# Mutating a nanobody against an Eggerthellaceae endonuclease domain-containing protein

Target, an endonuclease domain-containing protein from Eggerthellaceae (possibly a single domain of it): MEKTHRQIMSERAKRLRKEMTRQERKLWYQFLCSYEFPFVTQKVMGNYILDFYCRRLHLSIELDGSQHYEPRGLAYDRVRTTYLECQGIKELRFSNREVDQEFEGVCEVIHREAQSRRPDVMQFQLDFSKLINRS

Starting nanobody, numbered sequentially rather than by an antibody scheme: EVQLVESGGGTVQPGGSLRLSCEVSGTLFINAKLGWDRQAPGKQRELVATIRIFGKPKYADSVKGRFAISRDKDKNTVYLEMNNLKPEDTAVYYCDVKQHPGDTPEIEHSWGQGTQVTVSS

Backbone model:
């Protein structure tokens, strides 16, 4: 029985949500699930699964200790990063050690990036750019 | 668990101001939602204001523009500045904290014993 790509990725995402690492659970329950903008876990994006993603902010957060279905090396990471950049998605990466030992700092970095990507901030920057470019 | 001690209540005339303080002891997690509720005699408990460590304050419609919630991270204290007080603001004011300890979905919800605010003409 052949499964579609969408079915395979959906099943993988469901399994990853079921088997989140302790650090993924900490970041989710301590910070992201109650954040001002809605994050989701294990978001399927093309051929990739993002650990945490907020569509409204175009922001992804990846923990280096998370489980993967594909072997990860420099080439894979470069292709993945290029794909996300083409989608307009910013990616923040943290190690399990940072989540365990520098957790407040992790949250501050995420918060700072999230606030710079607020829709109203982005709209103001676009409006200012249009004003400067008027003749 | 956390322990909460409110202070700053008292009696004021209409139009007056008060500042409530809530000292928080114990472990406060970064996901914490801190806030103030109030309960007048014979009435239901009412949410007044909340603040998250990373987020904007939120207010009940009845107090918007008059009340301000803030947090002093260094003193682990939550404040409620109450301005232009009205008789209908008379109530016992409770500080509360709602949070997820650790890496679990479990919820801790703690309340203080309350502080009386009386607005009388």
């Amino acid at each position: 029985m052949e499964k579609t790509h969408r079915q395979i990725m959906s099943e993988r995402a469901k399994r990853l949500r079921k088997e989140m690492t302790r650090q993924e659970r900490k970041l989710w329950y301590q910070f992201l699930c109650s954040y001002e903008f809605p994050f989701v876990t294990q978001k399927v994006m093309g051929n990739y699964i993002l650990d945490f993603y907020c569509r409204r902010l175009h922001l992804s957060i990846e923990l280096d200790g998370s489980q993967h279905y594909e072997p990860r090396g420099l080439a894979y990471d470069r292709v993945r990063t290029t794909y996300l950049e083409c989608q307009g998605i910013k990616e923040l990466r943290f190690s399990n050690r940072e989540v365990d030992q520098e957790f407040e700092g992790v949250c501050e970095v995420i918060h700072r990036e999230a606030q710079s990507r607020r829709p109203d901030v982005m709209q103001f920057q676009l409006d200012f750019s249009k004003l400067i470019n008027r003749s | 668990e956390v322990q909460l001690v409110e202070s700053g209540g008292g009696t004021v005339q209409p139009g007056g101001s008060l500042r409530l303080s809530c000292e928080v002891s114990g472990t406060l997690f970064i996901n914490a939602k801190l806030g103030w509720d109030r309960q007048a005699p014979g009435k239901q408990r009412e949410l007044v204001a909340t603040i998250r460590i990373f987020g904007k304050p939120k207010y009940a419609d009845s107090v918007k523009g008059r009340f301000a919630i803030s947090r002093d991270k260094d003193k682990n204290t939550v404040y409620l500045e109450m301005n232009n007080l009205k008789p209908e603001d008379t109530a016992v004011y409770y500080c509360d904290v709602k949070q997820h300890p650790g890496d679990t979905p479990e919820i801790e919800h703690s309340w203080g014993q309350g502080t009386q605010v009386t607005v009388s003409s």

All structures and effects described here are computed predictions, and none has been measured experimentally.

## 1. H100->E + G102->H

The H100->E + G102->H variant is predicted to bind the target less tightly than the running best, here the starting nanobody. Both CDR3 positions originally hydrogen-bond through their backbone to target Q30, whereas the variant has no reliable docked structure. Glycine allows backbone shapes that histidine disfavors, so the loop may be distorted, but either mutation could be responsible. Neither is kept.

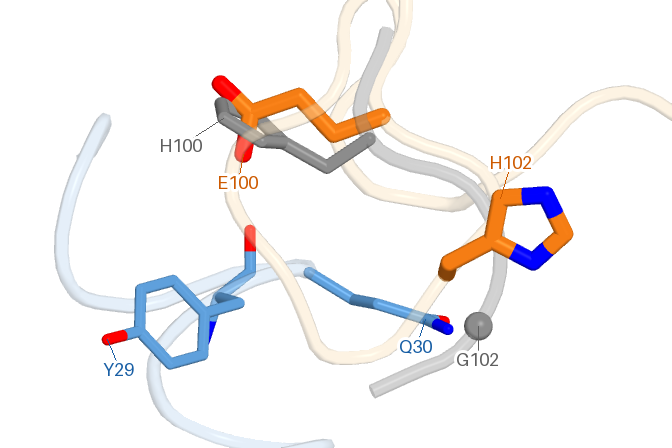
H100->E + G102->H near target Y29 and Q30, with old side chains in gray, new ones in orange and target residues in blue. Each close-up shows one of several predicted models, with close polar atoms joined by dashes; the description keeps to bonds found in a majority of the models.

## 2. T104->M + P105->M

Applied to this binder, T104->M + P105->M is predicted to be about neutral for binding. In CDR3, position 104 grazes target Y29 and position 105 rests against it, both before and after. Flexible methionine seems to suit this aromatic surface without adding anything, and the running best stays unchanged.

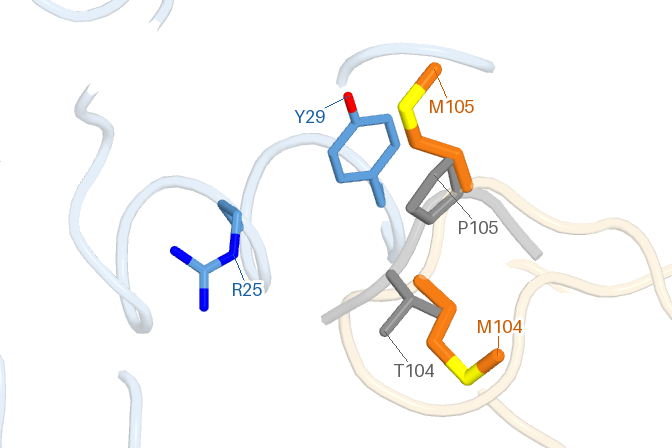
T104->M + P105->M with target R25 and Y29.

## 3. K56->I + G102->L

Compared with the running best, the binder carrying K56->I + G102->L shows a predicted loss of affinity. K56 in CDR2 lies near target R118, so isoleucine might relieve repulsion between positive charges, but the variant cannot be placed on the target with confidence. As in variant 1, G102 is replaced, which casts suspicion on losing that glycine without isolating it. The pair is dropped.

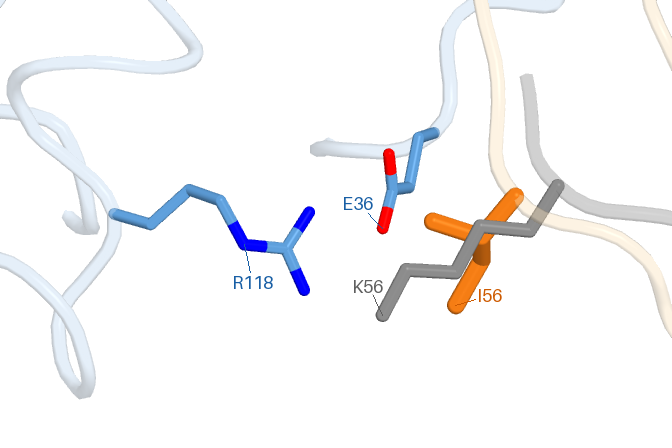
K56->I with target E36 and R118.

## 4. I30->H

Taken alone, I30->H is expected to weaken binding. The binder's I30, in CDR1, nestles against F103, E104 and C107 on a target helix. With histidine, no dependable binding geometry emerges, perhaps because a polar ring fits this largely nonpolar contact poorly. Isoleucine stays.

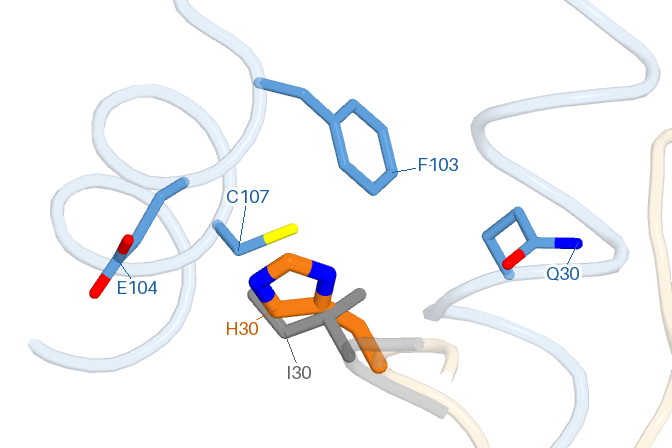
I30->H with target Q30, F103, E104 and C107.

## 5. I30->Y

In this binder, I30->Y is predicted to be detrimental to binding. Tyrosine could in principle stack with target F103, yet isoleucine's contacts give way to an uncertain placement of the nanobody. The spot may be too tight for a ring, and the mutation is discarded.

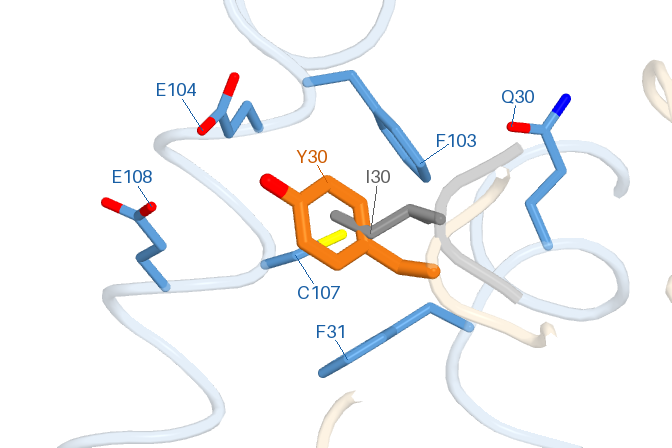
I30->Y with target Q30, F31, F103, E104, C107 and E108.

## 6. I30->K

Relative to the running best, the binder carrying I30->K shows a computed drop in affinity. Although target E104 offers an opposite charge, no trustworthy complex forms. Together with histidine and tyrosine, lysine suggests that this position prefers a compact, nonpolar side chain. I30 is retained.

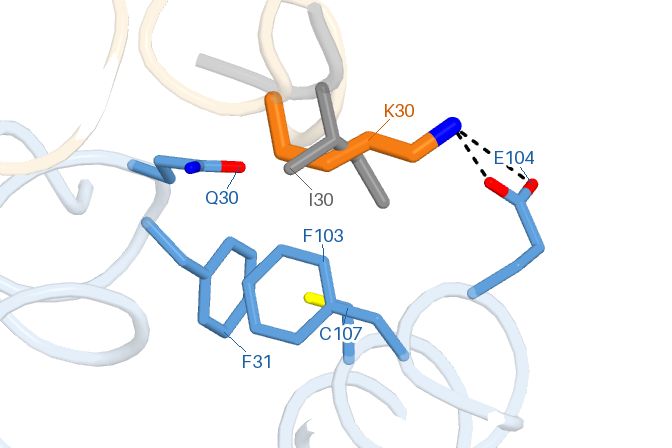
I30->K with target Q30, F31, F103, E104 and C107.

## 7. H100->Q + P105->W

The H100->Q + P105->W variant is expected to bind less tightly than the running best. Beforehand, the binder's H100 backbone bonds to target Q30 and P105 leans on target Y29. Afterward, the docking is too uncertain to assign contacts. Either tryptophan's bulk or the loss of histidine could be the cause, so neither mutation is carried forward.

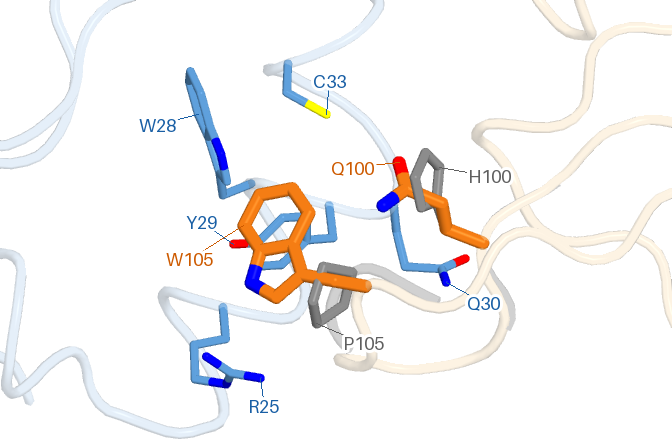
H100->Q + P105->W laid onto the earlier design's pose, with target R25, W28, Y29, Q30 and C33.

## 8. F54->Y + P105->K

Applied together, F54->Y + P105->K is predicted to leave binding about the same. F54 in CDR2 lies against target F31, C107, E108 and H111. Tyrosine keeps F31 and H111 and hydrogen-bonds to E108, but no longer touches C107, a trade that may roughly balance. The binder's K105 still meets target Y29, presumably through its hydrocarbon stem. The running best is unchanged.

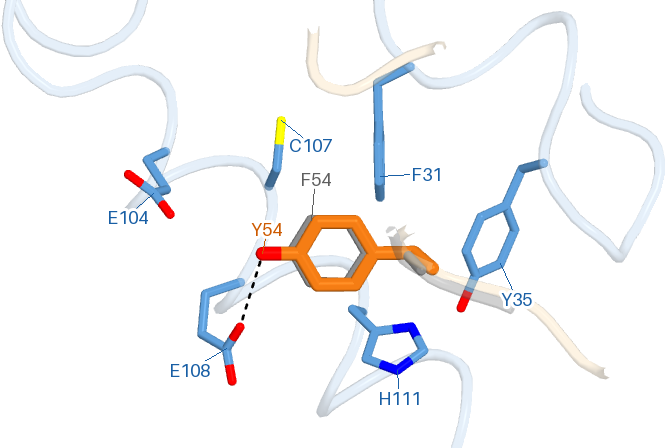
F54->Y with target F31, Y35, E104, C107, E108 and H111.

## 9. N31->R

Against the running best, the binder carrying N31->R shows a predicted loss of affinity. N31 in CDR1 sits against target Q30 and hydrogen-bonds to it, including backbone to backbone. With arginine, the model finds no convincing way to dock, possibly because the long side chain crowds this close approach. Asparagine stays.

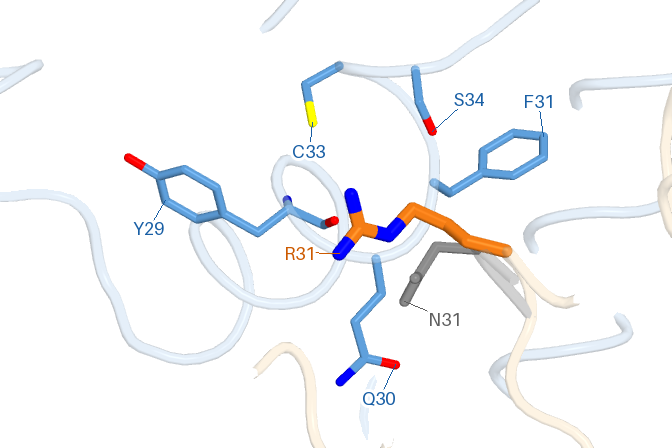
N31->R with target Y29, Q30, F31, C33 and S34.

## 10. P101->E

Taken alone, P101->E is predicted to tighten binding. Proline and glutamate both merely brush target Q30, so the contacts do not explain the gain. Removing proline's rigid ring may let CDR3 settle more favorably. This variant becomes the running best.

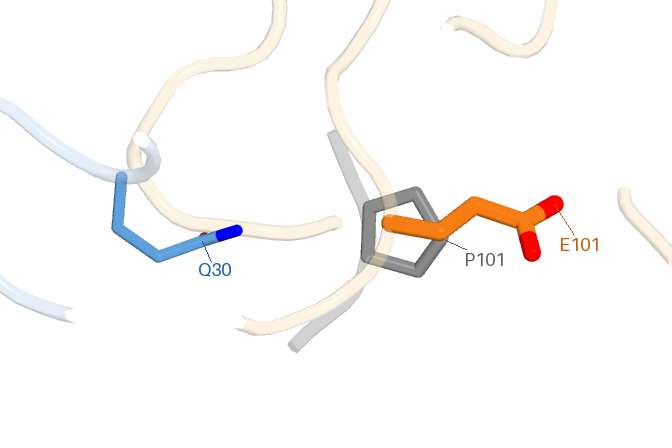
P101->E with target Q30.

## 11. E101->T

Applied to the new running best, E101->T is predicted to be beneficial for binding. Threonine also only skims target Q30, so again the contacts offer no explanation. Glutamate's charge is evidently not required, and the position may act through loop shape. T101 is carried forward.

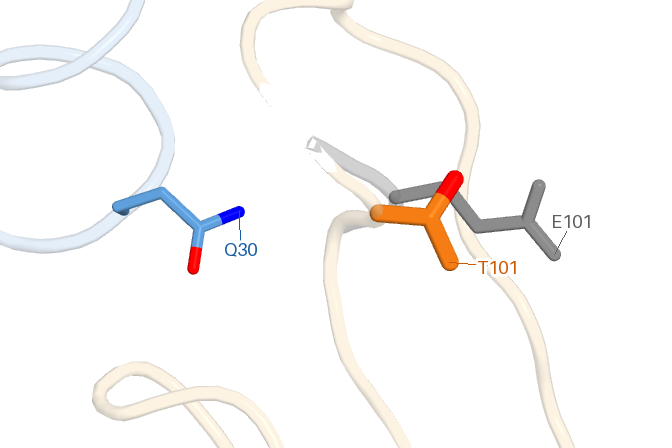
E101->T with target Q30.

## 12. I30->V

In comparison to the running best, the binder carrying I30->V shows lower modelled affinity. At this stage I30 touches target Q30, F103, E104 and C107. Valine, shorter by a carbon, keeps the complex in place but no longer reaches C107, which probably loosens the fit. This variant is set aside.

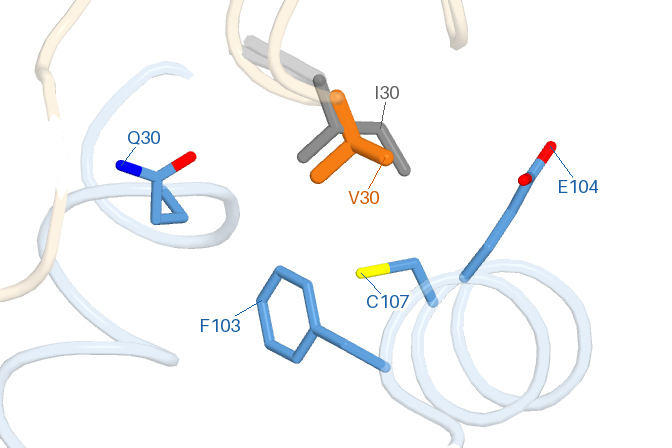
I30->V with target Q30, F103, E104 and C107.

## 13. I30->V + A32->P

The I30->V + A32->P variant is expected to bind more tightly than the running best. Neither alanine nor proline at binder position 32 makes lasting contact with the target, yet V30 now reaches target C107 as well as Q30, F103 and E104. The binder's N31 gives up its contact and hydrogen bonds with target Q30 and lies against target F31 instead. In CDR3, H100 gains a hydrogen bond to the backbone of target Y29, and D103 gains contact with target R22.

Since valine alone is unfavorable, proline makes the difference, plausibly by restraining CDR1 in a shape that reseats the interface. Its effect alongside isoleucine is untested. Both mutations join the running best.

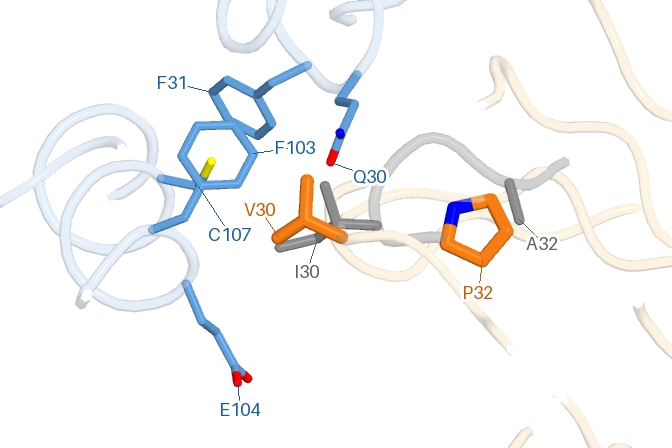
I30->V + A32->P with target Q30, F31, F103, E104 and C107.

## 14. R52->S

In this binder, R52->S is predicted to be strongly detrimental to binding. In the running best, R52 of CDR2 hydrogen-bonds to target S34. Serine, probably too short to span the gap, makes no steady contact, and a new contact between binder F54 and target Y35 does not compensate. Arginine stays.

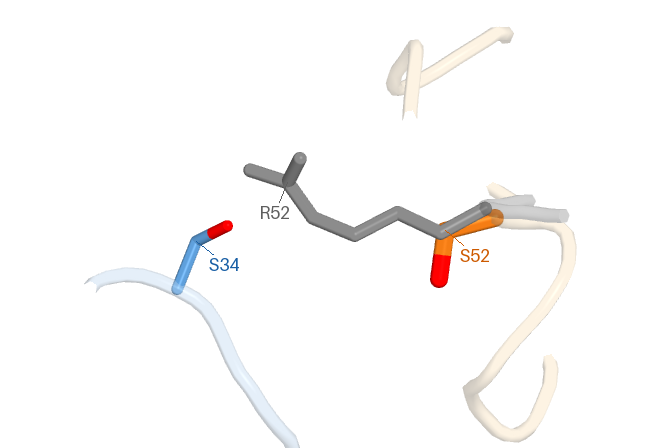
R52->S with target S34.

## 15. F54->M

Compared with the running best, the binder carrying F54->M shows a computed loss of affinity. Methionine touches the same target residues, F31, C107, E108 and H111, so the contacts alone do not account for it. A flat, rigid ring may fit here better than a flexible chain, consistent with tyrosine being tolerated in variant 8. F54 is kept.

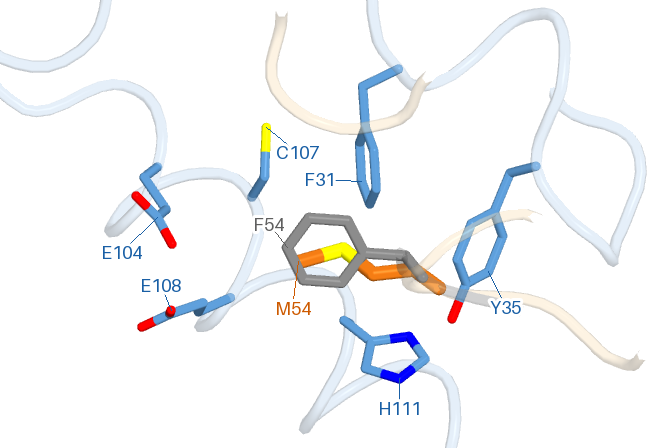
F54->M with target F31, Y35, E104, C107, E108 and H111.

## 16. N31->F

Taken alone, N31->F is expected to weaken binding greatly. The new phenylalanine keeps asparagine's contact with target F31 and adds target S34, but the binder's neighboring V30 loses touch with target Q30. As with arginine, a large side chain here may push CDR1 out of position. The mutation is not kept.

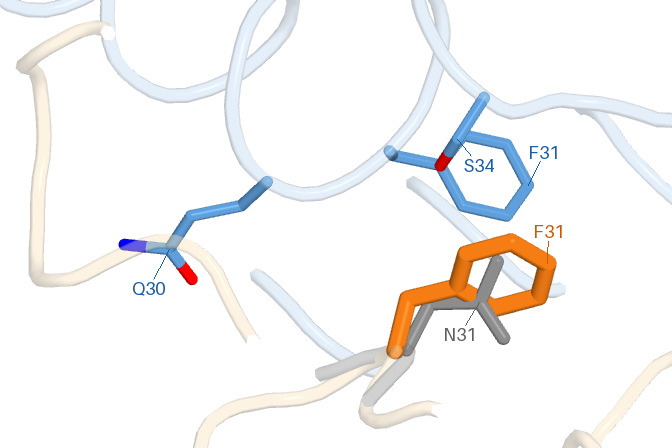
N31->F with target Q30, F31 and S34.

## The overall best design

Variant 13 is the best, differing from the start by I30->V + A32->P + P101->T. It is predicted to bind far better than the starting nanobody, with moderate confidence in its modelled interface.

Final sequence: EVQLVESGGGTVQPGGSLRLSCEVSGTLFVNPKLGWDRQAPGKQRELVATIRIFGKPKYADSVKGRFAISRDKDKNTVYLEMNNLKPEDTAVYYCDVKQHTGDTPEIEHSWGQGTQVTVSS

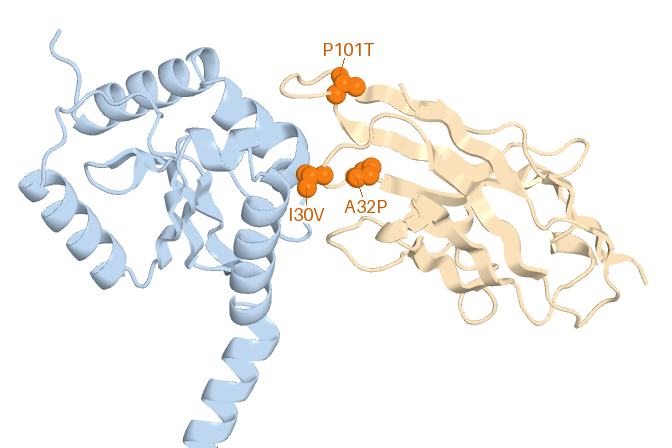
The whole final complex, with the target in pale blue, the binder in pale orange and side chains that differ from the start as orange spheres.

## What this target wants from a binder

The predictions favor a binder that bridges two helical stretches of the target, one around Y29, Q30 and F31 and the other running from F103 to H111.

In CDR1, they favor a compact aliphatic residue at 30 against target F103, E104 and C107: isoleucine, or valine when proline occupies 32. Histidine, tyrosine and lysine are best avoided there. At 31, asparagine is preferred to bulky arginine or phenylalanine.

In CDR2, they favor arginine at 52, reaching target S34, and an aromatic ring at 54 against target F31 and H111. Serine at 52 and methionine at 54 are disfavored.

In CDR3, they favor threonine at 101 over glutamate or proline. H100 and G102, which hydrogen-bond to target Y29 and Q30 respectively, are safest left alone, although each was only changed alongside another mutation. Position 105 appears to accept proline, methionine or lysine against target Y29, while tryptophan is doubtful. Finally, the modelled complex has salt bridges from binder D103 to target R25 and from framework K73 to target E104, suggesting that acidic and basic side chains suit those respective positions, though no variant tests them.